The target is a type III secretion protein from Pseudomonas.

Target sequence: MHATEARWIQWWCAPWEWAHPAWKTRFLALNGLPEDDRIDAPHGRHNAFLHSAHVEPGQPPAPVDAVLQWLALTADQQQQALHLAARICLTSVGDANAPSVASAHEGWCRAVAKALRPGAWLDPTLDDPRLLLAAWVGEHCWSRLRLSWPPHAVQPATTNMPSNKLQTLWQSVLWRVMTP

Starting minibinder: MSEEERRERFRKVLKNVRYVVYAFLDSNGGKLTEKDIKELVNIFKRLLKDYGLPDLSSSEKTKETIKDIIKKIKR

Computed backbone of the complex, before any changes:
């Protein structure tokens, strides 16, 4: 088991340590700084980095369980979780994706979709499962978590989705990717 | 646990404490209230327990350490 508070503090307080590298590259280029410059220099660059990425500085809140569960996944598990969420909720996404993995989960995804009925509550134009993740973790945490992907990779969106549906979706998906 | 392992664990705790002190200072415009200091002490104590160092979690010592960290950050 991990030191949960240490992991939360490292994630919340020091996003430059884990963000997709393109965020650092973008920040340094925008400010005319060398590529080997350090963001964590005292009082200088860490606050400017957060501002440039549209992340408000703030004291770490109490750990958010959804974020901790997401961060406990490997990169491959996270990718599969997004794929499964898309298969359950987004009917036409990624037909050219890894079909063998999709086939192994097809019946399960259909059963979960039947129970959740995403067509009844989900905007039919939504085509990015990361927005389902954003809704689950909440806007406060999403402002940081989105740094896991390159700048502009995830379009900003305001969505109102039922929290019970999101909880069921993500608990099911996380369980599935952690169980071979 | 060896003295070398205790020192390494304590360094990791201090790194995490510095991260949270940065967050508190940035959100408060460089000033920390007594309530903020108390919260930082509580976080430090929890981190010490997480790293197997509960014997170092005296409120007086952790508060002194936090004040030293703040002083070094502002230097």

All structures and outcomes described here were predicted by computation, and none was measured.

The first candidate combined D36P and D50F in the binder's second helix, and it ranked far worse than the starting design. D36 had grazed target Q59, while D50 had rested against target A3, near the like-charged E5. No reliable pose emerged. Proline may have disrupted the helix, but its effect could not be separated from the phenylalanine's.

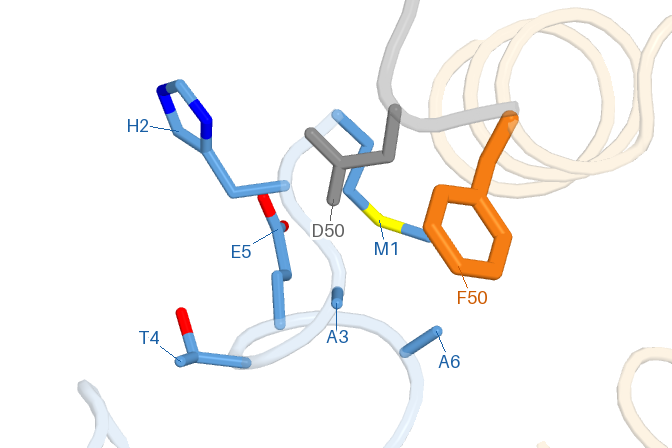
D50F near target A3, E5 and A6, with the old side chain gray, the new one orange and target residues blue. Throughout, dashed lines are the polar contacts of just the one model drawn; the description keeps to bonds found in a majority of the models.

F24I in the first helix, with K74R in the third, was predicted to be neutral. Isoleucine lay against target Q59 as phenylalanine had, suggesting that this contact did not require a ring. K74 had only brushed target H43, and arginine found no lasting partner. The starting design was retained.

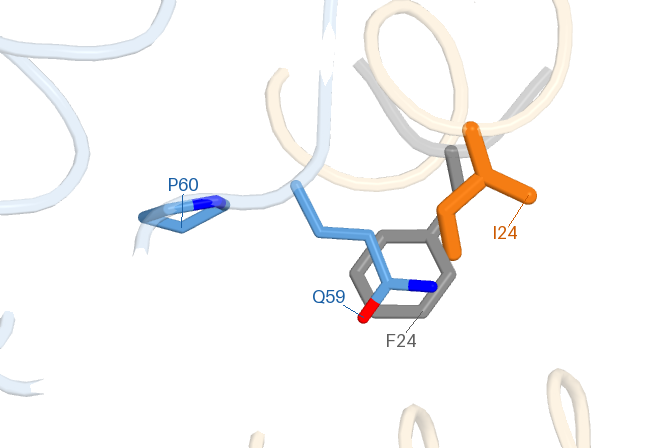
F24I beside target Q59 and P60.

Pairing S27N in the first helix with K74Q gave a candidate that scored below the start. Asparagine kept serine's contact with target G58 and added Q59, but glutamine made no stable contact, and binder Y22 lost its packing against target H46. That loss may have outweighed the gain.

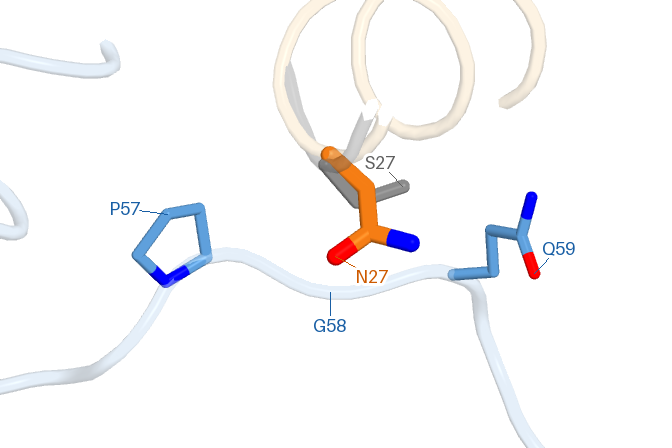
S27N beside target P57, G58 and Q59.

Y19R and F24V, both in the first helix, were predicted to impair binding. Y19 had packed against target A14 and E17 and hydrogen-bonded to the latter. Arginine formed a salt bridge with E17 but lay against target I9 and Q10, while binder N16 lost its hold on Q10. Valine still touched target Q59, so the rearrangement around position 19 seemed the likelier cause.

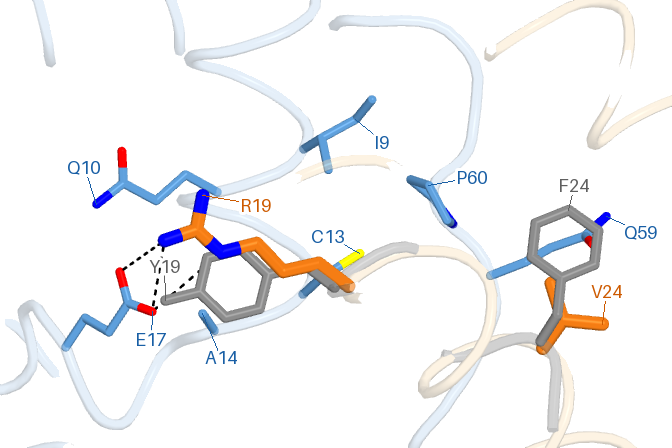
Y19R and F24V with target I9, Q10, A14, E17 and Q59.

With D36E and D50T, the design ranked worse. The longer glutamate hydrogen-bonded to target Q59. Threonine removed the negative charge near target E5, kept the contact with A3 and bonded to the backbone of H2. These changes looked favorable and did not explain the result.

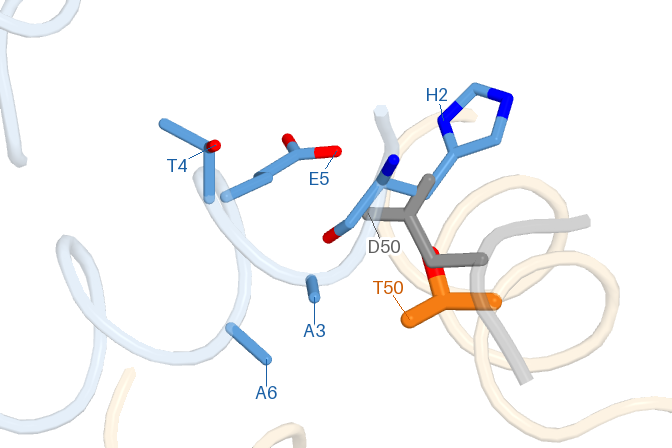
D50T near target H2, A3 and E5.

N16L and Y22Q, in the first helix, were predicted to improve binding. N16 had touched and hydrogen-bonded to target Q10, whereas leucine spread across A6, I9 and Q10 on one face of a target helix. Glutamine preserved tyrosine's contact with target H46, and binder K15 gained a salt bridge to target E17. Covering nonpolar surface plausibly repaid the lost hydrogen bond, although neither substitution was tested alone. Both were carried forward.

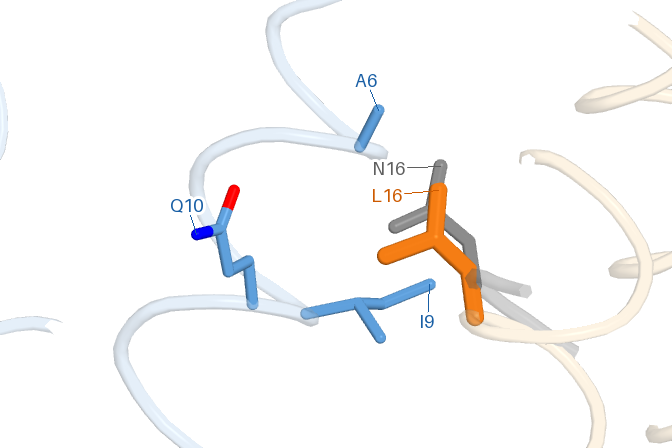
N16L against target A6, I9 and Q10.

Adding Y19E and A23T produced a candidate that scored below the best design so far. Tyrosine had covered target A14, W16 and E17, but glutamate only skimmed C13 and H46. Threonine settled against target C13, which alanine had scarcely reached. Losing the ring and its hydrogen bond probably mattered more, and target E17 may also have repelled the new acid.

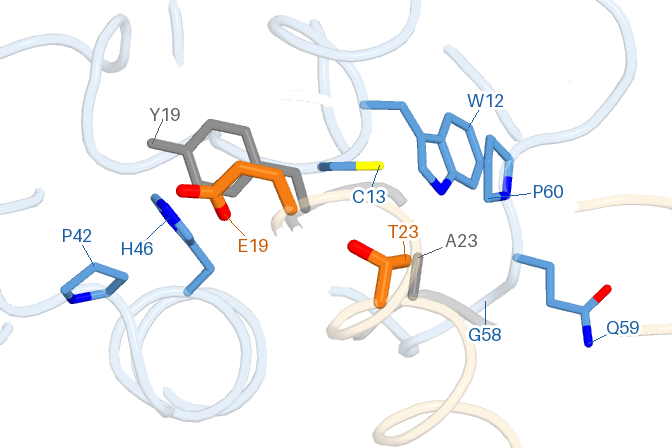
Y19E and A23T near target C13, H46 and P60.

The first-helix substitutions A23K and N28D were predicted to be strongly deleterious. A23 had sat just within reach of target C13 and the G58–P60 loop, and N28 had lightly touched Q59 in that loop. The candidate could not be placed with confidence, so crowding by the long lysine remained only a possible explanation.

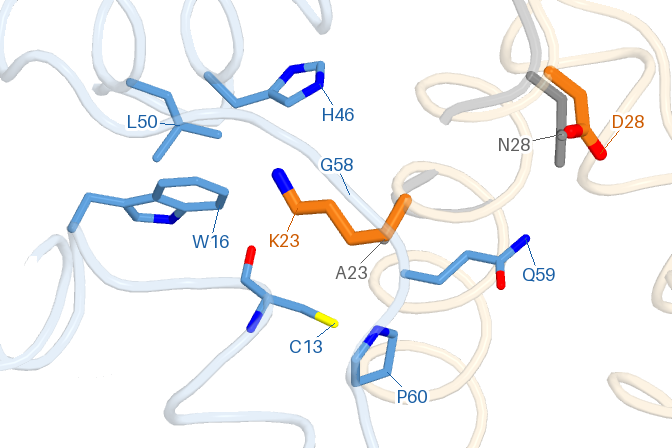
A23K and N28D laid onto the earlier design's pose, near target C13, G58, Q59 and P60.

Next came V20A and F24Y, which together ranked better. Valine had touched target P60; alanine instead met target I9, while the new tyrosine spanned Q59 and P60. Binder N28 gained a hydrogen bond to target Q59, and binder I43 took over from L47 against target I9. A smaller residue at position 20 may have let the first helix settle with the tyrosine along the loop. This candidate became the best design so far.

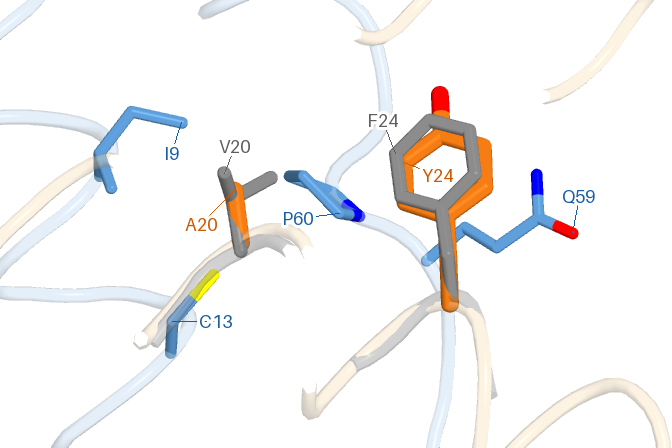
V20A and F24Y with target I9, C13, Q59 and P60.

L16I with Y19I scored below that design. I16 kept leucine's partners, but I19 reached only target C13 and A14, giving up W16 and the hydrogen bond to E17. Binder Q22, N28 and I43 also lost contacts. A short, branched side chain appeared to be a poor replacement for tyrosine's broad ring and hydroxyl.

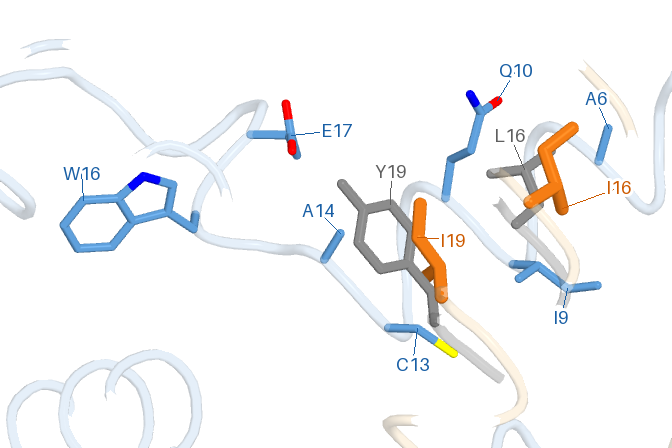
Y19I and L16I with target A6, I9, Q10, A14, W16 and E17.

A candidate carrying A20F and A23G ranked far worse. A20 had nestled against target I9, with A23 near target C13 and the loop. There was no dependable pose to inspect, but phenylalanine may have been too bulky, and glycine tends to destabilize helices.

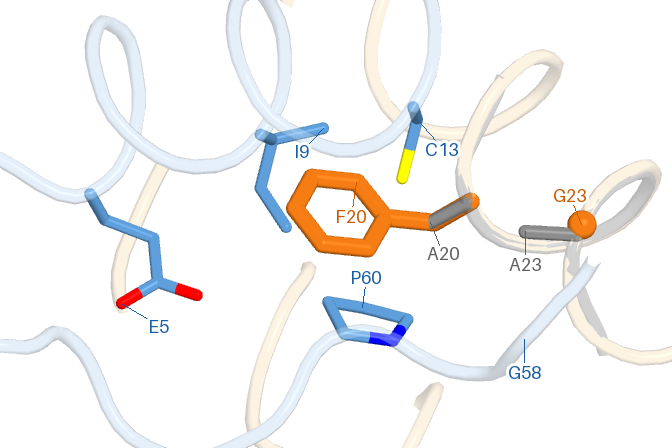
A20F and A23G laid onto the earlier design's pose, near target I9, C13 and P60.

Combining L16I with D26M was predicted to impair binding severely. Isoleucine here retained only target Q10. D26, in the first helix, had hydrogen-bonded to target H46 and N47, whereas methionine merely lay against N47 and P57. This drop exceeded that of the other L16I candidate, hinting that the aspartate's polar bonds mattered.

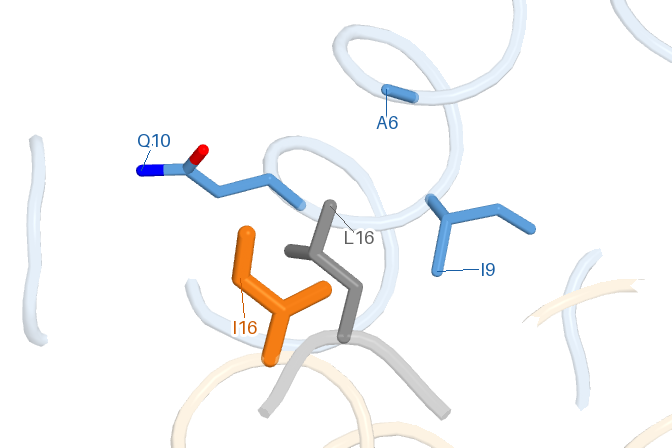
L16I beside target A6, I9 and Q10.

L16Y and R46K together ranked worse. Tyrosine touched the same target residues as leucine. In the second helix, lysine stayed against target E5 but lacked arginine's salt bridge, and binder D26 lost its bond to target H46. Those lost polar interactions may explain the decline, since keeping the charge had not preserved the ion pair.

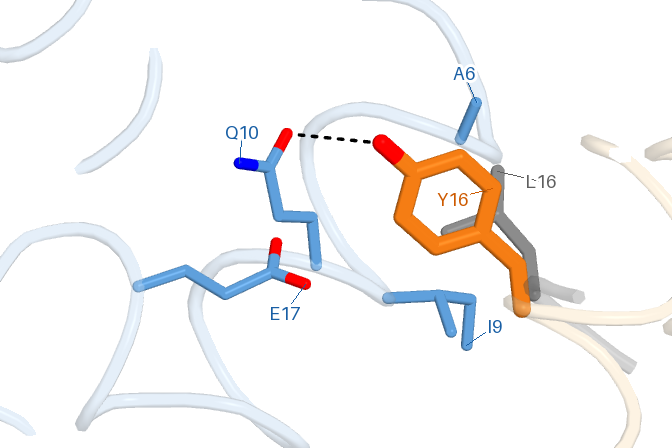
L16Y with target A6, I9, Q10 and E17.

The pair Y19F and Y24D scored far below the best design so far, and no trustworthy pose was found. Phenylalanine lacked the hydroxyl for bonding to target E17, while aspartate put a short, charged group where a ring had covered target Q59 and P60. Either could have contributed.

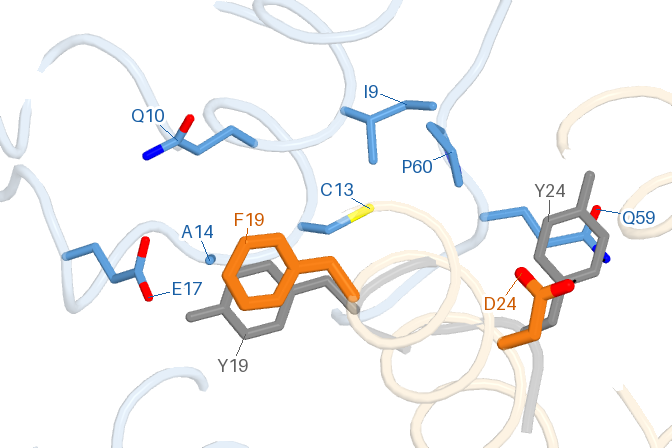
Y19F and Y24D near target A14, E17, Q59 and P60.

A20E together with S27Y was predicted to be highly deleterious. Glutamate reached target P60 as well as I9, and tyrosine added target Q59 to serine's contact with G58. However, binder Y24, I43 and R46 lost their packing against target P60, I9 and E5, respectively. The larger residues may have displaced useful contacts, and a charge between nonpolar side chains was probably costly.

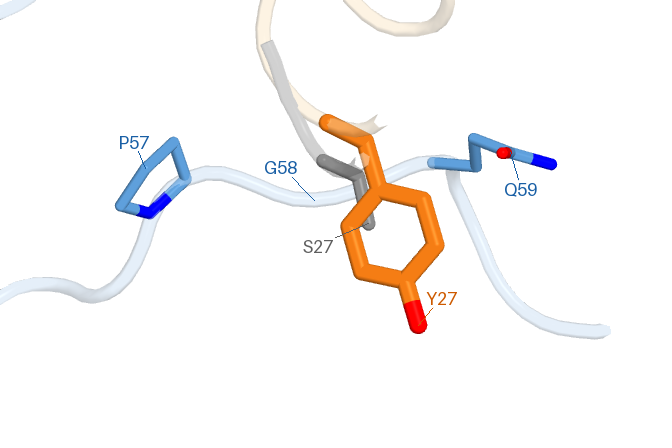
S27Y beside target P57, G58 and Q59.

L16Y, this time with E39R in the second helix, ranked worse. Arginine hydrogen-bonded to target Q59, which glutamate had hardly touched. Tyrosine, though, lost leucine's contact with target I9, and binder D50 lost its packing against target E5 and its bond to the A6 backbone. Both L16Y candidates were consistent with a large ring disturbing the fit.

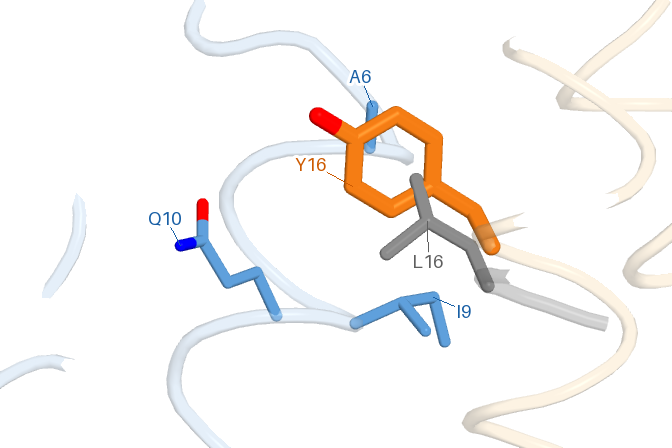
L16Y beside target A6, I9 and Q10.

The best design overall carried N16L, V20A, Y22Q and F24Y. It ranked far better than the start, and its interface was predicted with confidence.

Final sequence: MSEEERRERFRKVLKLVRYAVQAYLDSNGGKLTEKDIKELVNIFKRLLKDYGLPDLSSSEKTKETIKDIIKKIKR

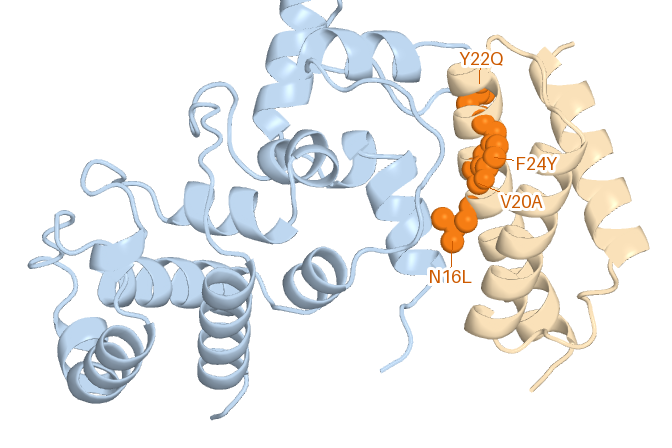
The final complex, with the target pale blue, the binder pale orange and side chains that differ from the start as orange spheres.

For this target, the predictions favored an interface carried mainly by the binder's first helix, although paired substitutions left each individual preference an inference. They favored leucine at 16 against target A6, I9 and Q10, tyrosine at 19 across target A14, W16 and E17, and tyrosine at 24 along target Q59 and P60. Small residues suited the positions nearby: alanine at 20 and 23, and serine at 27. Polar links surrounded this packing, from binder K15 to target E17, D26 to target H46 and N47, and N28 to target Q59. The second helix added nonpolar support through I43, L47 and Y51, a salt bridge from R46 to target E5, and bonds from D50 to the target backbone.

The predictions argued against replacing Y19, D26 or R46, placing bulk or charge at 20 or 23, enlarging 27, putting an acid at 24, or introducing proline or glycine into the helices. New contacts tended to be favored only when the main packing and polar links survived alongside them.